User: What surface of the poly-beta-hydroxybutyrate-responsive repressor from Rubrobacteraceae does this 72-residue minibinder cover?
Target: MPPKVEARPKNWLEAVVLASLREQESYGYELMRRLTRFGAEATNPGTLYRTLRRMEREGWCTSEWETSKGGPARRRYSLTAAGEAYLDLWIAALEDYQRHVDALFNLYAGERS
Starting binder: MEEERRRIRRVLMELFLELAGMFFAYTARVLRELEERGPEGISQERWERARRIIQELWRAMQRILELIEELQ

Folding the sequences together gives this model.
Amino acid sequence: MPPKVEARPKNWLEAVVLASLREQESYGYELMRRLTRFGAEATNPGTLYRTLRRMEREGWCTSEWETSKGGPARRRYSLTAAGEAYLDLWIAALEDYQRHVDALFNLYAGERS
Amino acid sequence: MEEERRRIRRVLMELFLELAGMFFAYTARVLRELEERGPEGISQERWERARRIIQELWRAMQRILELIEELQ
Repeated sequence: MPPKVEARPKNWLEAVVLASLREQESYGYELMRRLTRFGAEATNPGTLYRTLRRMEREGWCTSEWETSKGGPARRRYSLTAAGEAYLDLWIAALEDYQRHVDALFNLYAGERS
Repeated sequence: MEEERRRIRRVLMELFLELAGMFFAYTARVLRELEERGPEGISQERWERARRIIQELWRAMQRILELIEELQ
């Protein structure tokens, strides 16, 4: 029996957000643009903000209000050490995923008639 | 410069995400095809090509991660 392989890894949206924050702090609207590019099913603000709230609750990111001269405050998001570690674990789990997919190919090669 | 290295790492991370997206989308397509048609419904050539494409996407992703690490 071939192993079941998920069509998408769990927490793809979180991984995109964490990867986006790894090199640069970002505002919510910038993250929305990146999720539109990389996360096809997560293009609306409701999904983004639910994801960000969950990630803050988990401690993977933090946010602070940033005031600017002449404009309204904006919420700026930053990666935490825990978020960095989670992204690393997520990337490492991709090795297991790839190995399972490759093993599936081996099974079918052995069962070809 | 540190600023230039950070900018390059950011571009590389975006490339990684694009390749990862293609890797998962293509893999999912292949797996769905297998589920729908069974192993006999897919030619050996198609199967071997799918494996090769998946492996090449994976290698590209790993190479990018290695480059990012070298620029830390």

Expert: Its two helices cover a mostly helical surface, with nonpolar residues such as the target's Trp12, Phe38, Tyr97 and Phe105 alongside charged ones such as Glu23, Arg37 and Asp102. All structures and binding outcomes here are computed, not measured.

User: The first trial is Leu17Asn + Phe23Met + Gln72Pro. In helix 1, Leu17 touches the target's Ala19 and Phe38, and Phe23 its Tyr97 and Gln98; Gln72 has no regular partner.

Expert: Predicted affinity is far lower. No reliable placement emerges, so lost nonpolar packing is only a possible cause.

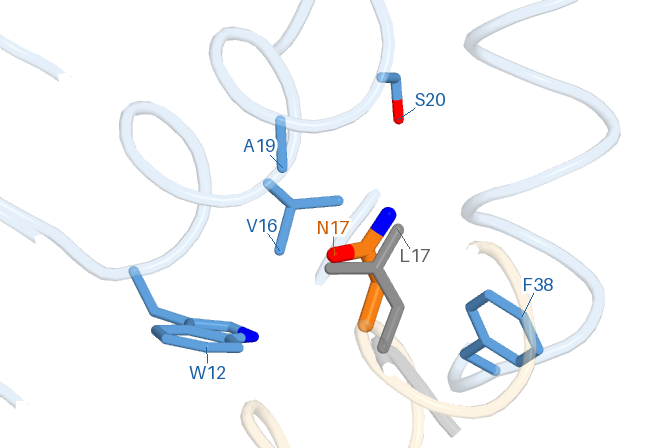
Leu17Asn near Ala19 and Phe38, with the old side chain gray, the new orange and target residues blue. Throughout, dashed lines are the polar contacts of just the one model drawn; a bond that most other predictions lack is treated as absent in the text.

User: What about Arg9Tyr? This helix 1 arginine forms a salt bridge with the target's Glu23.

Expert: It is predicted to weaken binding. Tyrosine lies against the target's Arg22 and Glu23, but probably cannot make up for the missing charge pair.

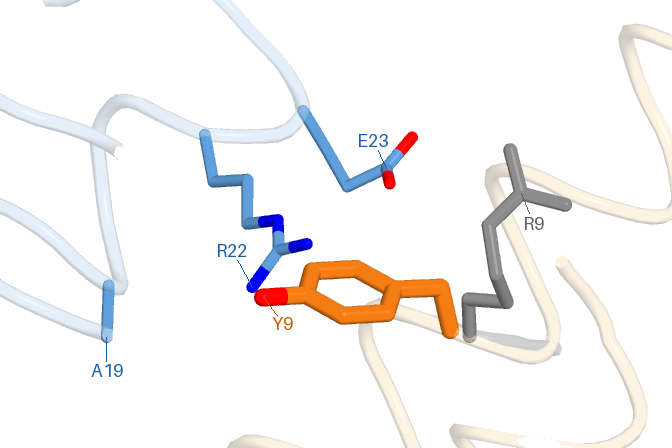
Arg9Tyr beside the target's Arg22 and Glu23.

User: And Gly21Leu + Ala28Leu + Gln55Glu? Gly21 grazes the target's Trp12, Ala28 meets its Ala7, and Gln55, in helix 2, hydrogen-bonds to its Asp102.

Expert: This is expected to be a much weaker binder, with no dependable docking. The leucines may crowd the interface, or glutamate may repel Asp102.

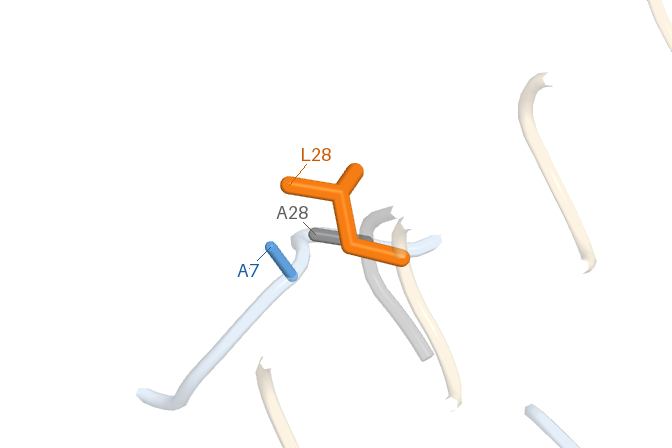
Ala28Leu near the target's Ala7.

User: Arg9Leu + Arg10Gln + Ala50Gln? Both arginines contact the target's Glu23, and Ala50, in helix 2, its Phe105.

Expert: Predicted binding is far worse, and the binder's position is uncertain. Removing two positive charges beside a glutamate could contribute.

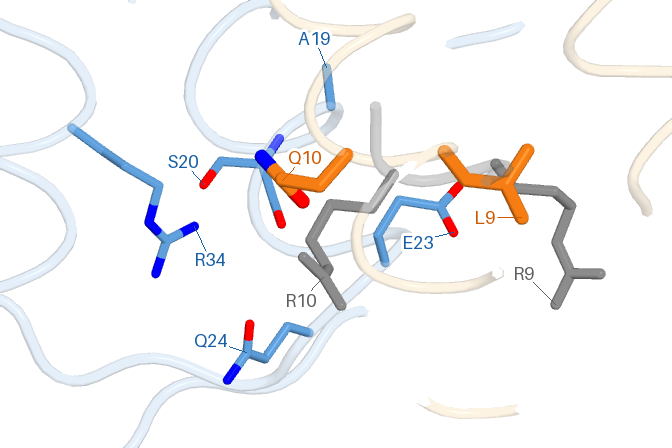
Arg9Leu and Arg10Gln near the target's Glu23 and Gln24.

User: Phe23Tyr alone, against the target's Tyr97 and Gln98?

Expert: It is predicted to strengthen binding and becomes the current lead. The ring still meets Tyr97 and now hydrogen-bonds to Gln98, so the hydroxyl likely adds a polar anchor while preserving aromatic packing.

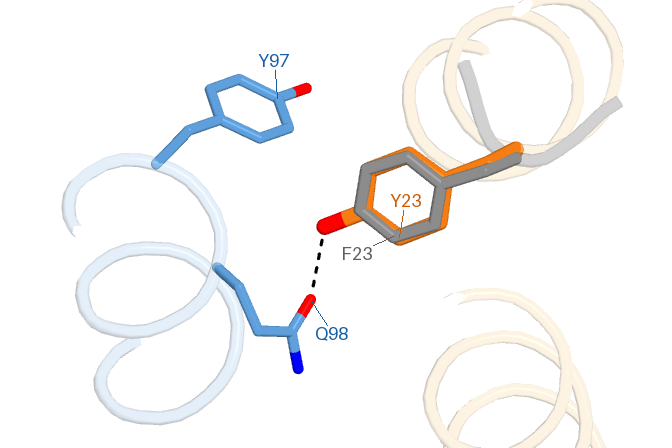
Phe23Tyr with the target's Tyr97 and Gln98.

User: Glu18Asp + Tyr26Ala + Ile68Leu? Glu18, in helix 1, pairs with the target's Arg37 and touches its Phe38; the others lack consistent partners.

Expert: Predicted affinity is higher, and all three join the current lead. Asp18 bridges the target's Arg34 and Arg37, while Ala26 and Leu68 remain uninvolved. The shorter acid may suit this basic patch, though its effect isn't isolated.

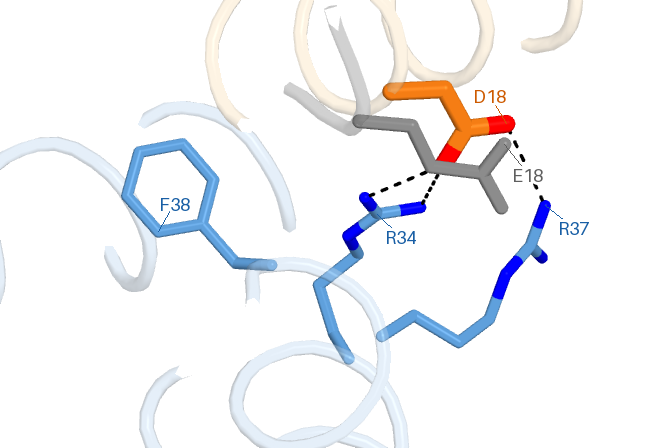
Glu18Asp with the target's Arg34, Arg37 and Phe38.

User: Arg6Trp + Arg9His + Ala28Val? Both helix 1 arginines contact the target's Glu23, while Ala28 now just brushes its Ala7.

Expert: These are expected to reduce affinity sharply. Trp6 hardly reaches Glu23, His9 offers it a hydrogen bond, and Val28 meets the target's Val5. Losing the salt bridge is again a plausible cost.

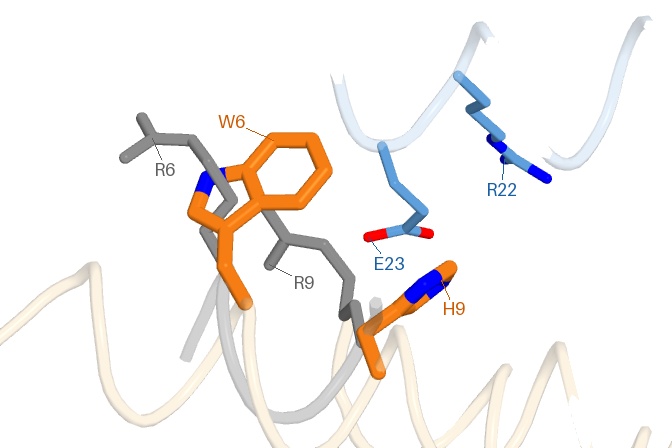
Arg6Trp and Arg9His near the target's Arg22 and Glu23.

User: Met61Tyr? This helix 2 methionine lightly touches the target's Leu94.

Expert: It is predicted to bind far worse. Tyrosine makes fuller contact with Leu94, but the binder's Arg6 and Arg10 lose contacts elsewhere. Perhaps the rigid ring disturbs how the helices sit.

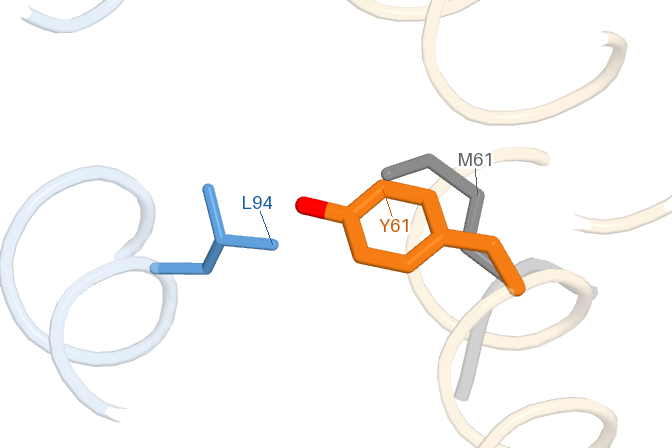
Met61Tyr beside the target's Leu94.

User: Arg10Leu + Ser43Trp + Ile54Tyr? Arg10 hydrogen-bonds to the target's Gln24, loop residue Ser43 skims its Arg112, and Ile54, in helix 2, rests on its Phe105.

Expert: Predicted affinity falls steeply. Tyr54 reaches the target's Val101 as well as Phe105, but Leu10 loses the hydrogen bond and Trp43 finds no lasting partner. That lost bond or the added bulk may be responsible.

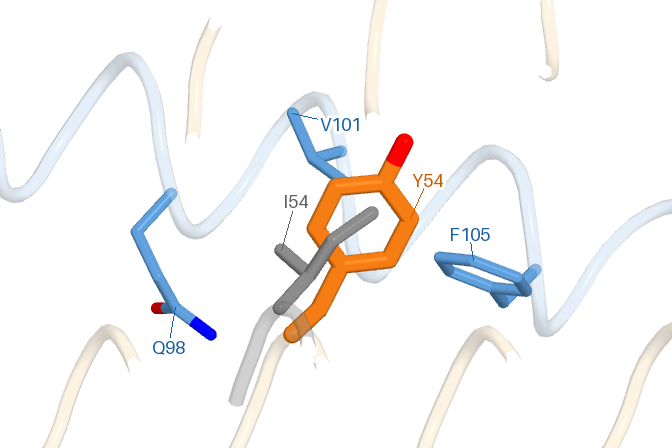
Ile54Tyr with the target's Gln98, Val101 and Phe105.

User: Asp18Asn + Ile42Lys + Ile54Ala? Asp18 bridges the target's Arg34 and Arg37, loop residue Ile42 makes a backbone hydrogen bond with its Arg112, and Ile54 touches its Phe105.

Expert: This is expected to weaken binding greatly. The binder shifts, Asn18 hydrogen-bonds to the target's Phe38 backbone, Lys42 loses contact, and Ala54 stays on Phe105. Neutralizing the acid sacrifices both salt bridges, a likely contributor.

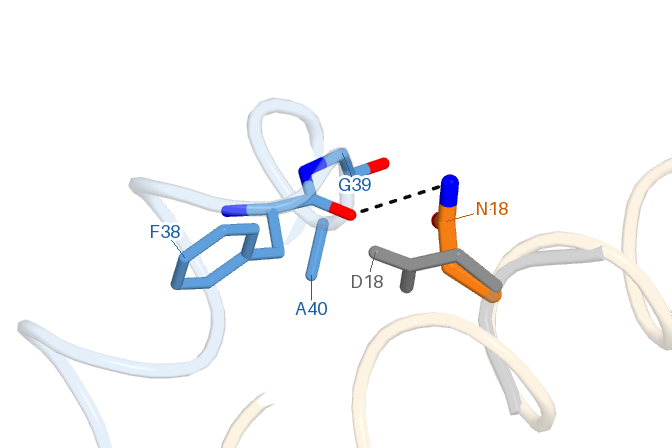
Asp18Asn near the target's Phe38, Gly39 and Ala40, with the old binder overlaid on the new pose.

User: Leu17Ala + Ile54Leu + Leu65Lys? Leu17 contacts the target's Val16, Ala19 and Arg34, Ile54 its Phe105, and Leu65, in helix 2, its Ile91.

Expert: A much weaker binder is expected. Leu54 and Lys65 keep those partners, and Lys65 adds a salt bridge to the target's Glu95. Ala17 meets only Phe38, possibly leaving a nonpolar space underfilled.

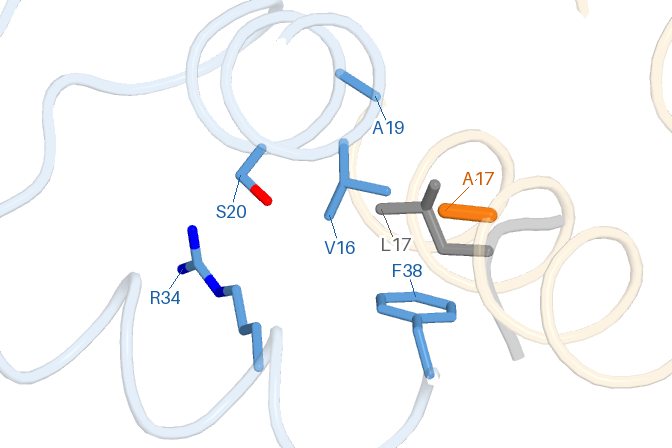
Leu17Ala near the target's Val16, Ala19 and Phe38.

User: Glu14Asp + Gly21Ala + Ile53Glu? In helix 1, Glu14 pairs with the target's Arg34 and Gly21 grazes its Phe38; Ile53 has no regular partner.

Expert: The set is expected to enhance affinity and enters the current lead. Asp14 keeps the salt bridge, Ala21 brushes the target's Trp12 and Phe38, and Glu53 stays uninvolved. The binder's Leu17 and Ala20 gain contact with Trp12, although Asp18 releases Arg34. Alanine may steady the helix, but no single substitution can be credited.

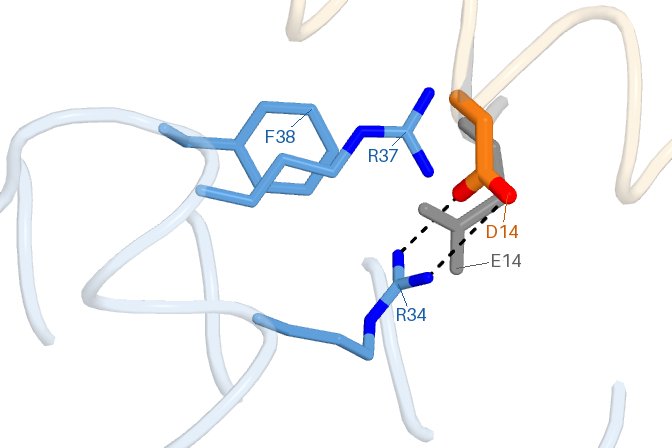
Glu14Asp with the target's Arg34, Arg37 and Phe38.

User: Leu17Val + Gln44Asn + Gln55Lys? Leu17 touches the target's Trp12, Ala19 and Phe38. In helix 2, Gln44 hydrogen-bonds to its Tyr108 backbone, and Gln55 skims its Gln98 and Asp102.

Expert: Predicted affinity is lower. Val17 retains only Phe38, while Asn44 and Lys55 merely graze the target's Arg112 and Asp102, respectively. Valine may be too short.

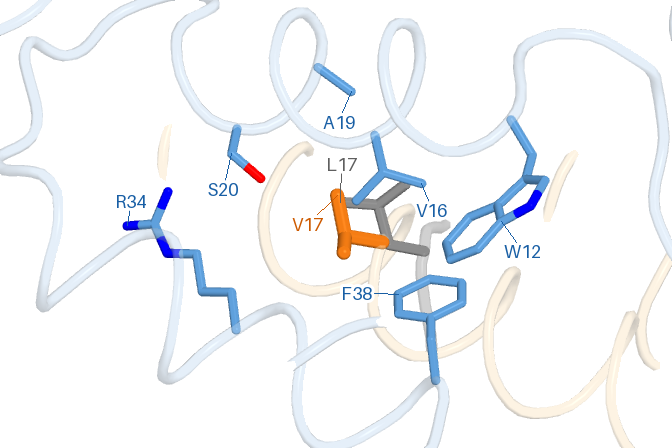
Leu17Val near the target's Trp12, Ala19 and Phe38.

User: Leu34Met, where helix 1 meets the target's Tyr108?

Expert: Predicted binding is about the same, so leucine stays. Methionine keeps Tyr108 and adds the target's Leu104, suggesting either nonpolar side chain serves.

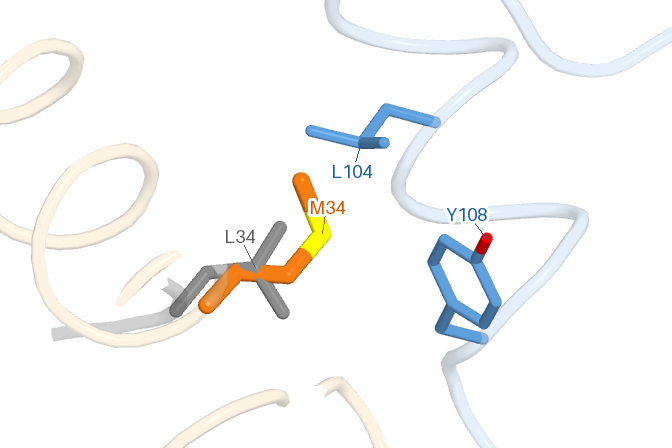
Leu34Met with the target's Leu104 and Tyr108.

User: Ala50Glu + Arg51Leu + Gln62Ser, in helix 2? Ala50 and Arg51 touch the target's Phe105. Arg51 also pairs with its Asp102 and hydrogen-bonds to Asn106 and the Gly110 backbone. Gln62 brushes its Glu95.

Expert: These are predicted to weaken binding severely. Leu51 keeps only Phe105, and Glu50 and Ser62 lose contact. Dismantling the arginine's polar network probably contributes.

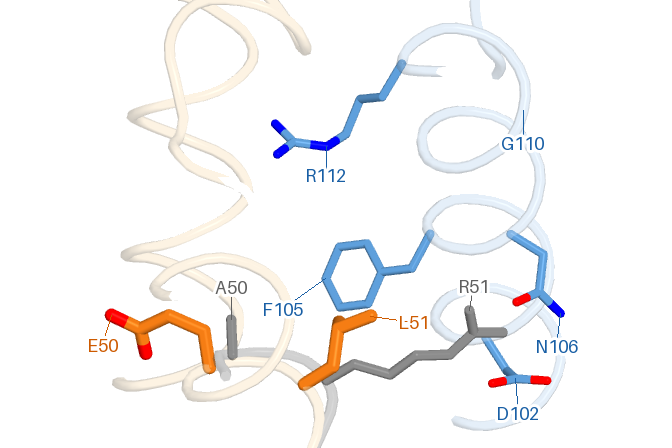
Ala50Glu and Arg51Leu near the target's Asp102, Phe105 and Asn106.

User: Val30Ile + Gln44Asp + Glu48Asn? Val30, in helix 1, touches the target's Phe105, Gln44 bonds to its Tyr108 backbone, and Glu48 lacks a consistent partner.

Expert: Predicted affinity is essentially unchanged, and the current lead stands. Ile30 keeps Phe105, Asn48 stays uninvolved, and Asp44 trades the hydrogen bond for a salt bridge with the target's Arg112, perhaps an even exchange.

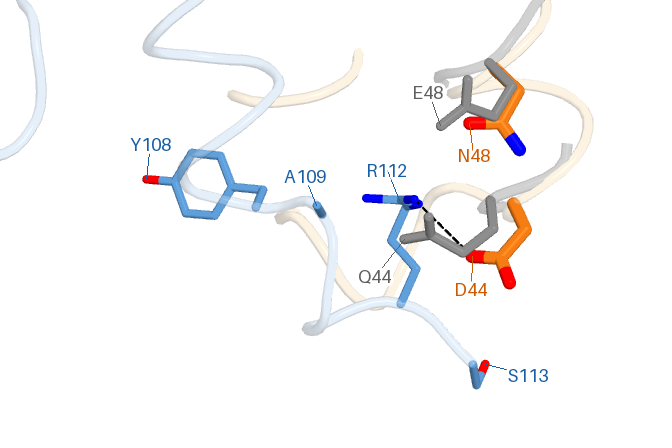
Gln44Asp and Glu48Asn near the target's Tyr108 and Arg112.

User: Gln44Leu alone, replacing that same backbone hydrogen-bonding residue?

Expert: It is predicted to bind about equally well and is not kept. Leucine rests against the target's Ala109, so the hydrogen bond appears dispensable.

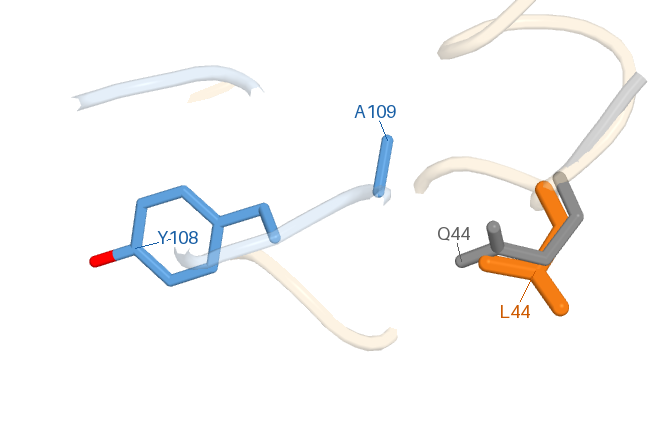
Gln44Leu with the target's Tyr108 and Ala109.

User: Which design is best overall?

Expert: The one carrying Glu14Asp + Glu18Asp + Gly21Ala + Phe23Tyr + Tyr26Ala + Ile53Glu + Ile68Leu, predicted to bind far better than the start.
Final binder: MEEERRRIRRVLMDLFLDLAAMYFAATARVLRELEERGPEGISQERWERARREIQELWRAMQRILELLEELQ

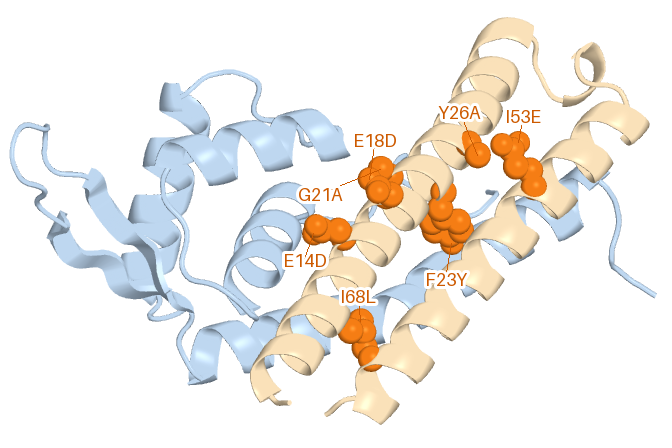
The final complex, target pale blue and binder pale orange, with changed side chains as orange spheres.

User: What does this target want from a binder?

Expert: In helix 1, the predictions favor Arg9 facing the target's Glu23, and Tyr23 stacking against its Tyr97 and hydrogen-bonding to its Gln98; single substitutions support both. Grouped trials point, less firmly, to Arg10 near the target's Gln24, acids at binder positions 14 and 18 facing its Arg34 and Arg37, leucine at 17 among its Trp12, Ala19 and Phe38, and Arg51 pairing with its Asp102.

The binder's Phe24, Trp47 and Trp58, never varied, supply broad aromatic contact around the target's Tyr97, Phe105 and Leu94, respectively. Binder positions 34 and 44 tolerate some change.

The predictions argue against tyrosine at binder position 61 and removing the charge at 9. More tentatively, they discourage shrinking Leu17, neutralizing Asp18 or Arg51, enlarging Ala28, and replacing Ala50 or Ile54.